# Editing a minibinder against an AlpA family regulator

The target was an AlpA family transcriptional regulator from Rhodobacterales.

Target sequence: MTALTNSTAIPAEPPKFSPAALVPNALLRTPDVCAVTGMARPTLYEAMAKGIFPRPIKLGEKSSAWGAAEVNMWCAYRLAGKTEDQLKTLVIELTEARKHCA

Starting minibinder: SSDAIYKKLLEGLLKFLGDNHDEEKIELIKEIRKLKEEGEFTAKNVIEVVKKVAKESGNVDLVEDLIEIVENVFQ

Predicted complex (target, then binder):
């Protein structure tokens, strides 16, 4: 630890490909999401169109982002081999959870 | 082939819209996928999707450029 906690307290699903994704409340932009999920940009937008990846939140007129925690949870489901129907359910749950992040 | 045209179309639309218009990009892809699934994937029908999405999002100024992309891909 450097400052916050001992290393073994890190959640079981830490992100592996983006330093910003290690911060649970970080907001990730499209390049970070592509890097963390391994999806090419067209694949990311197709996944959102299919309802198997959450839609971004708006930060402003020209900027959108996703929560690092929700992206990491999605990656965990993919690593676990979850089906598209399970991913659709996850997307609904993640979107609903946004209302409770105070 | 239809799959090759679809891929080129997505690449062209996403490149033109850039990092903006996330909801429009998602809706365009959703409607275009529906056309492909229904056997209605033609330039005419894709142009109608482009017009519909641009109108509903208040982006009528993009319509001419989006149509040009569709026409070039289906050529």
């Amino acid at each position: 630890m450097t400052a916050l906690t001992n290393s073994t307290a890190i959640p079981a699903e830490p992100p592996k490909f983006s330093p910003a994704a290690l911060v649970p409340n970080a907001l990730l932009r499209t390049p970070d999401v592509c890097a963390v999920t391994g999806m090419a940009r067209p694949t990311l937008y197709e996944a959102m169109a299919k309802g198997i990846f959450p839609r971004p939140i708006k930060l402003g007129e020209k900027s959108s982002a996703w929560g690092a925690a929700e992206v990491n949870m999605w990656c965990a489901y993919r690593l676990a081999g979850k089906t598209e129907d399970q991913l659709k359910t996850l997307v609904i749950e993640l979107t609903e959870a946004r209302k409770h992040c105070a | 082939s239809s799959d090759a045209i679809y891929k080129k179309l997505l690449e062209g639309l996403l490149k033109f819209l850039g990092d903006n218009h996330d909801e429009e990009k998602i809706e365009l892809i959703k409607e275009i996928r529906k056309l492909k699934e229904e056997g209605e994937f033609t330039a005419k029908n894709v142009i109608e999707v482009v017009k519909k999405v641009a109108k509903e999002s208040g982006n009528v100024d993009l319509v001419e450029d989006l149509i040009e992309i569709v026409e070039n891909v289906f050529q």

All structures and outcomes here were predicted by computer, and none was tested in the lab.

## The first two helices and their connecting loop

The first mutant combined N20Y, D22F, I29N and K30Y. The binder's loop residue N20 had rested against target K62. On helix 2, D22 had hydrogen-bonded to target Y45 and S64, I29 had touched target Y45, E46 and A49, and K30 had sat near target R55. The set was predicted to be severely damaging. No reliable bound arrangement emerged, perhaps because it removed both polar and hydrophobic contacts around target Y45.

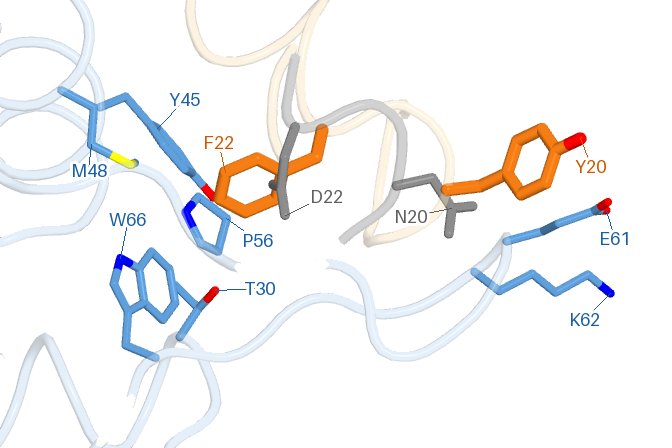
Binder edits D22F and N20Y, with old side chains in gray, new ones in orange, and target residues including Y45, P56 and K62 in blue. In every panel, a dashed line is a polar contact in that particular model; the text counts only contacts that most of the models share.

Next came L14A, K15E, D19S and N20H. On helix 1, L14 had lain against target P42 and Y45 and made a backbone hydrogen bond to target R41. K15 and D19 had grazed that arginine, while D19 and N20 reached target K62. This mutant came out far behind in the prediction. It could not be placed with confidence, and alanine may have been too small to fill the leucine's space.

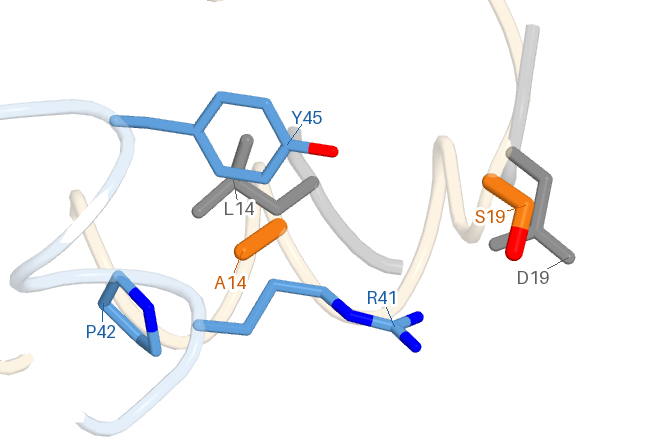
L14A and D19S beside target R41, P42 and Y45.

D22S and R33K changed the aspartate bonded to target Y45 and S64 and a helix 2 arginine lying against target K50. The pair was predicted to impair binding greatly, leaving no dependable model of the complex. Since R33K kept its charge, the shorter, neutral serine seemed the likelier cause.

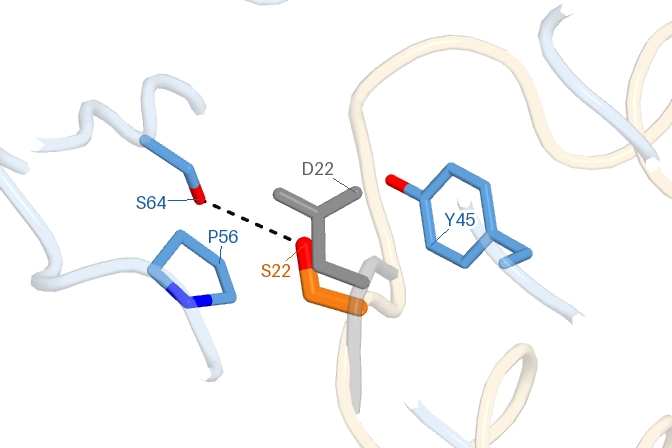
D22S with target Y45, P56 and S64.

L10W replaced a helix 1 leucine that leaned on target E46. The mutant was predicted to bind far more weakly. Its position on the target became uncertain, suggesting that there was too little room for tryptophan's double ring.

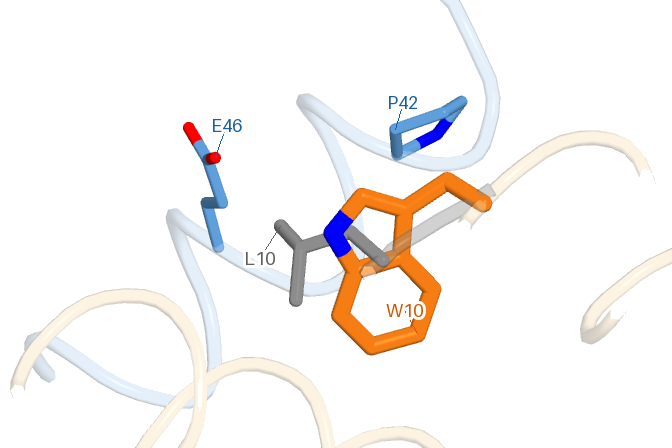
L10W next to target P42 and E46.

E27G removed a helix 2 side chain that only brushed target R55. It came out behind in the prediction. Glycine made no lasting target contact, and it may have loosened the helix while giving up a weak attraction to the arginine.

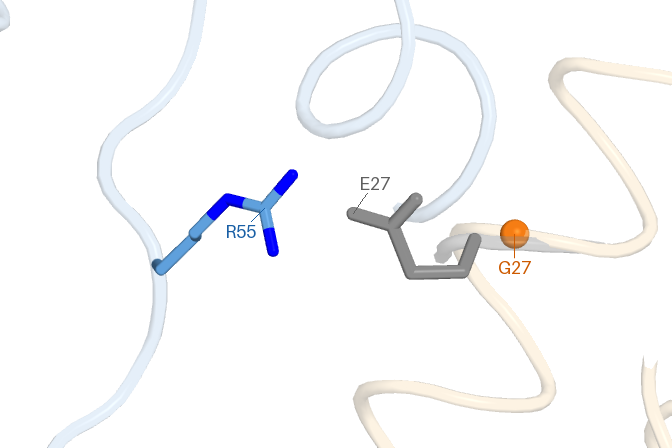
E27G near target R55.

## Around the target's Y45 and R55

K25V and I26Y altered the middle of helix 2. K25 had hydrogen-bonded to target Y45 close to target R41, and I26 had nestled among target Y45, M48, A49 and R55. Together the edits were predicted to be highly damaging. Valine still touched Y45 and tyrosine kept the isoleucine's neighbors, but binder D22 lost target P56 and S64, and binder I29 lost target A49. The larger ring may have nudged the helix out of place.

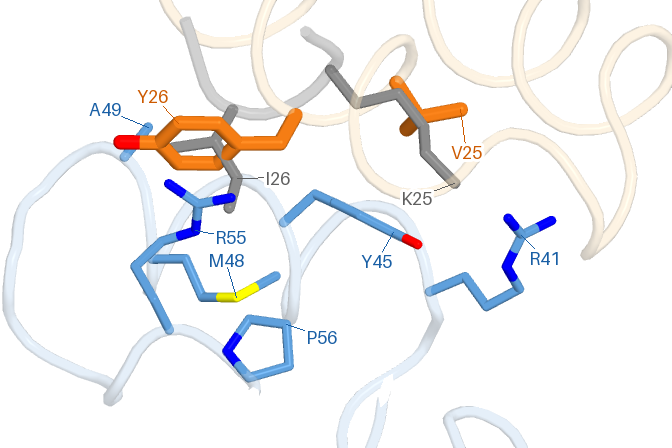
I26Y and K25V among target residues including Y45, M48, A49 and R55.

Another mutant carried L14T, D22E, E23S and K30E. L14 and D22 had both contacted target Y45, while E23 had formed a salt bridge to target R55, with K30 nearby. Binding was predicted to be much weaker. With no trustworthy complex to inspect, the cause stayed open, though a more polar residue at 14 or an overlong acid at 22 could have spoiled the fit.

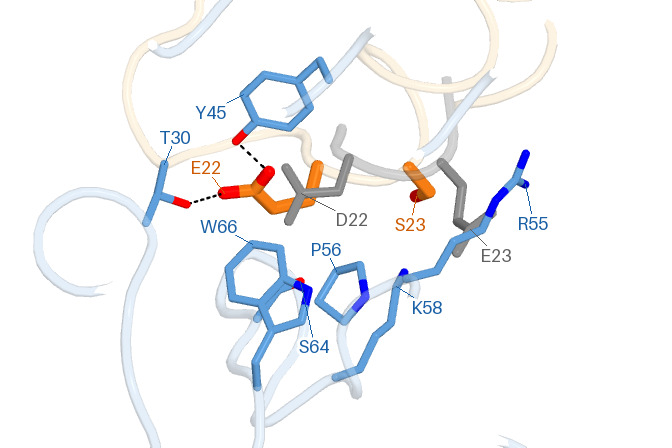
D22E and E23S with target residues including Y45, R55 and S64.

## Helix 1 and the target's R41, P42 and E46

Y6W, K15T, E23D and K30S were tried together. Y6 had hydrogen-bonded to target E46, K15 had skimmed target R41, and E23 and K30 had faced target R55. The combination was predicted to impair binding. W6 kept the hydrogen bond and S30 met target A49, but T15 had no steady partner, D23 lacked the salt bridge, and binder D22 slipped off target P56. These mixed changes did not single out a cause.

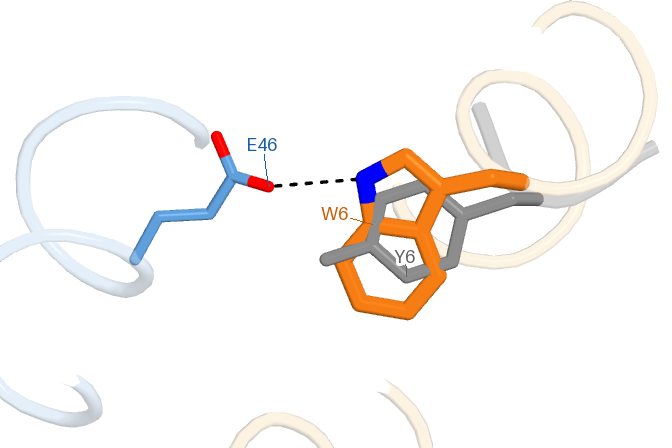
Y6W beside target E46.

K15D reversed the charge of the lysine at the edge of target R41. The edit was predicted to improve binding, and this mutant replaced the starting sequence as the working design. Binder D15 and E11 both formed salt bridges to R41, and binder L10 and E11 settled against target P42, although the backbone hydrogen bonds from binder L14 and G18 to R41 were lost. Offering the arginine an opposite charge probably explained the gain.

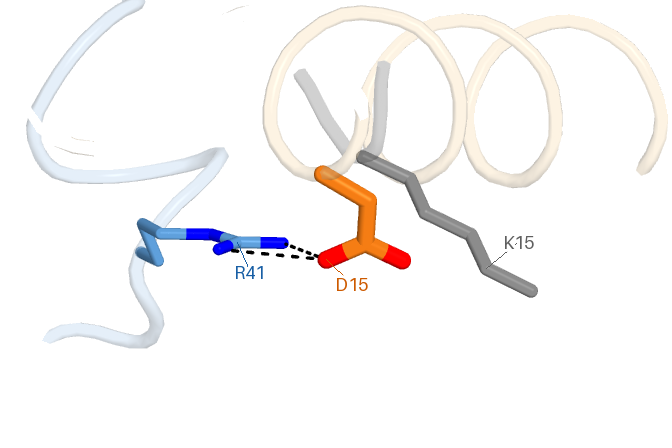
K15D next to target R41.

On that background came L14V and R33I. L14 had touched target R41, P42 and Y45, and R33 had lain against target E46 and the like-charged K50. The pair came out ahead in the prediction and was kept. V14 held the same neighbors, and I33 touched K50 without a positive charge. Target R41 regained its bond to binder G18 and traded binder E11 for D19, which let go of target R29. Less repulsion or a better fit around R41 could have been responsible.

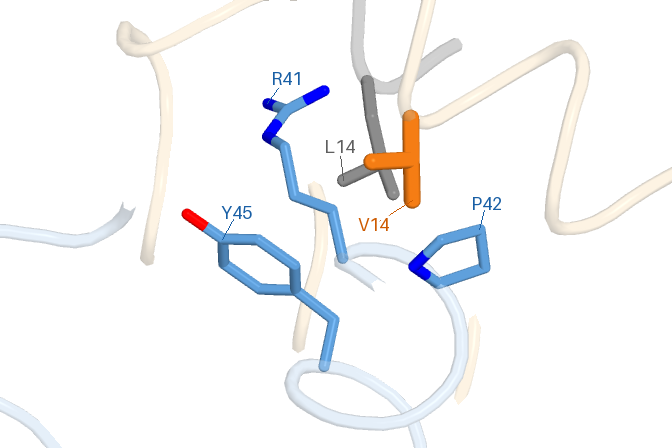
L14V against target R41, P42 and Y45.

Y6F and E11G removed the hydroxyl of the tyrosine bonded to target E46 and a side chain resting on target P42. This mutant was predicted to bind more weakly than the working design. F6 still touched E46 but could not hydrogen-bond to it, and G11 scarcely reached P42. Either loss might have mattered, as might glycine's flexibility within a helix.

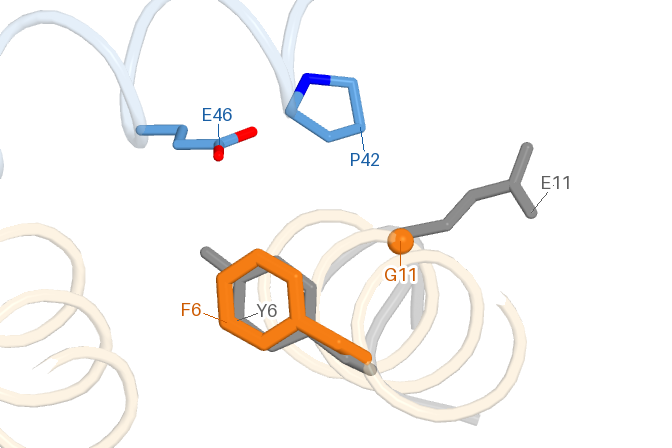
Y6F and E11G with target P42 and E46.

## The loop and the outer helices

K7R, D19E, N20E and K30A came as a set. K7 had lacked a steady target partner, D19 had paired with target R41, N20 had touched target K62, and K30 had sat near the positive target R55. The set was predicted to be advantageous, and all four edits joined the working design.

R7 formed a salt bridge to target E46. The longer E19 paired with target R29, lay along target S63 and S64, and hydrogen-bonded to the backbone of S64. E20 stayed against target K62, and A30 met target A49. Better charge matching was a plausible reason, though no edit could be credited alone.

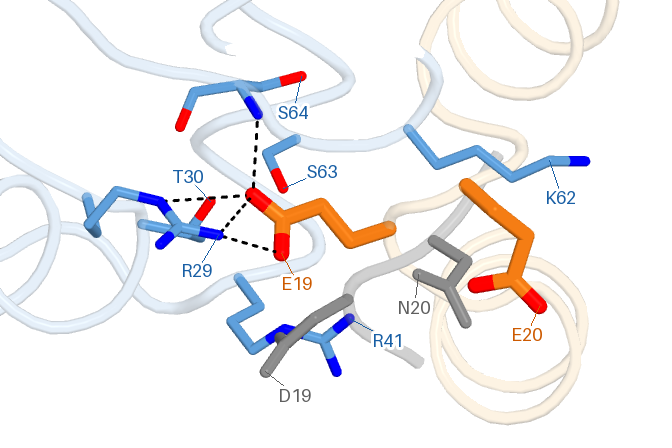
D19E and N20E with target residues including R29, K62, S63 and S64.

K52R and S57L changed two helix 3 residues with no regular target contact. The prediction was essentially unchanged, and the edits were not kept. Neither new side chain engaged the target, which probably explained the lack of effect.

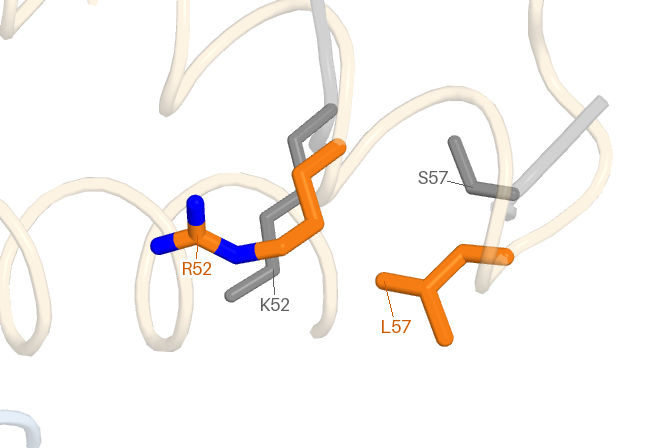
K52R and S57L, with no target residue near enough to show.

The next mutant combined D3E, E19D, K25A and E64P. D3 and E64 had been outside the interface, E19 had reached target R29, S63 and S64, and K25 had hydrogen-bonded to target Y45. The edits were predicted to be tolerated but were not carried forward. E3 and P64 stayed clear of the target. A25 still touched Y45, though neither it nor binder D22 hydrogen-bonded there. D19 may have compensated by bonding to target T30 and Y45 and pairing with target R41.

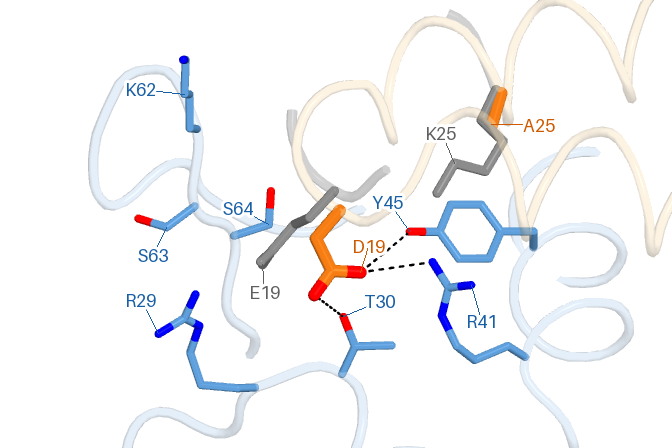
E19D and K25A amid target residues including R29, T30, R41 and Y45.

E64P was then tried alone, at a helix 4 site with no steady target partner. It came out about level in the prediction and was set aside. Proline made no contact either, and any disturbance to its helix apparently did not reach the interface.

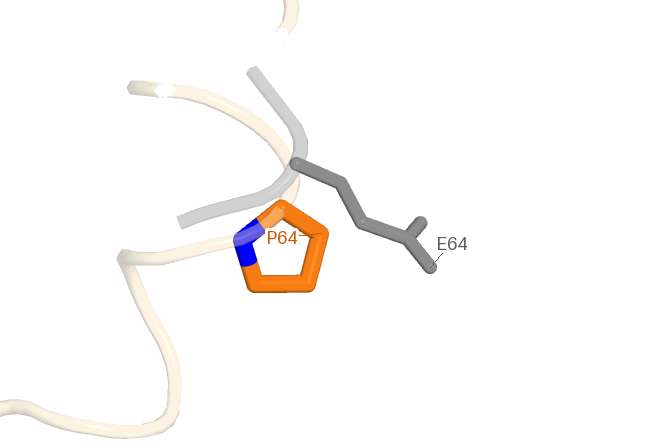
E64P, too far from the target for any of its residues to appear.

N72R replaced another helix 4 residue outside the interface. It was predicted to be neutral, so the working design stood. The arginine found no target partner, and its charge was presumably too remote to matter.

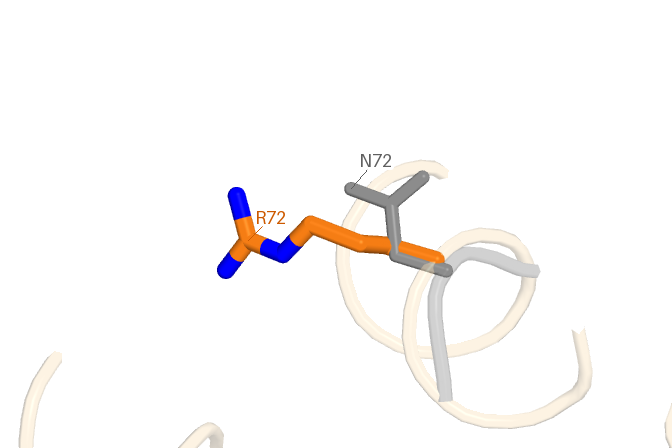
N72R, with no target residue within drawing range.

## The center of the interface

L10F, V14K, L17F and D22Y enlarged four side chains. L10 had touched target E46, V14 had sat against target R41, P42 and Y45, L17 had grazed R41 from the loop, and D22 had bonded to target Y45 and S64. The mutant was predicted to bind far more weakly and was dropped. No convincing complex was found. Crowding by the rings, a lysine beside target R41 and the loss of the aspartate were all possible causes.

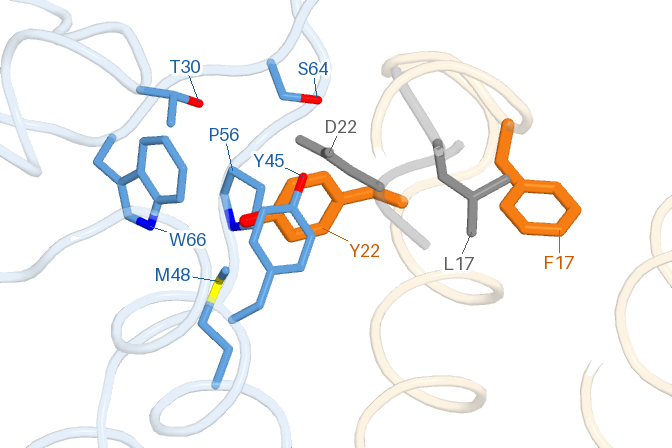
D22Y and L17F with target residues including Y45, P56, S64 and W66.

## What this target wants from a binder

The best design overall: SSDAIYRKLLEGLVDFLGEEHDEEKIELIAEIIKLKEEGEFTAKNVIEVVKKVAKESGNVDLVEDLIEIVENVFQ

It carried K7R, L14V, K15D, D19E, N20E, K30A and R33I. It came out far ahead of the starting design in the prediction, with a confidently modelled interface.

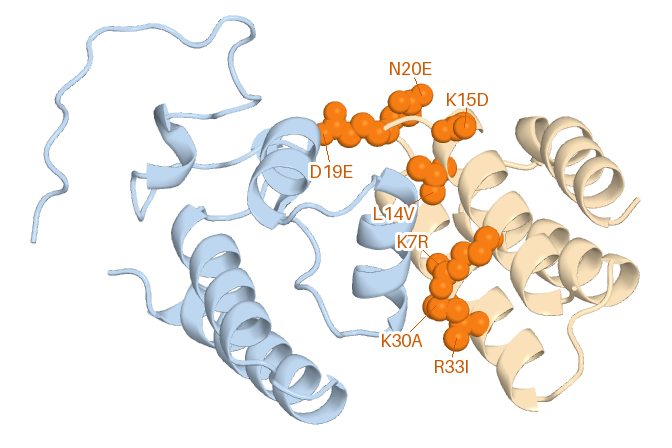
The whole final complex, with the target in pale blue, the binder in pale orange and the side chains changed from the start as orange spheres.

The predictions favored compact hydrophobic side chains along the target helix running from R41 to K50. Binder L10, V14, I26, I29, A30 and I33 supplied them. Aromatic rings at 10 or 26 fared badly, as did alanine, threonine or lysine at 14, though only L10W was tested alone.

Around that core, they favored complementary charges and hydrogen bonds. The clearest case was aspartate at binder position 15, facing target R41. Grouped edits also supported an acid at 19 for target R29 or R41, and arginine at 7 and a hydrogen-bond donor at 6 for target E46. Binder D22, beside target Y45 and S64, looked worth keeping: every mutant that replaced it fell far behind, although each had other edits too.

The predictions argued against extra bulk in the center, glycine in the contacting helices, and positive charges at binder positions 15, 30 and 33, opposite target R41, R55 and K50. The edits tried on helices 3 and 4 made little predicted difference.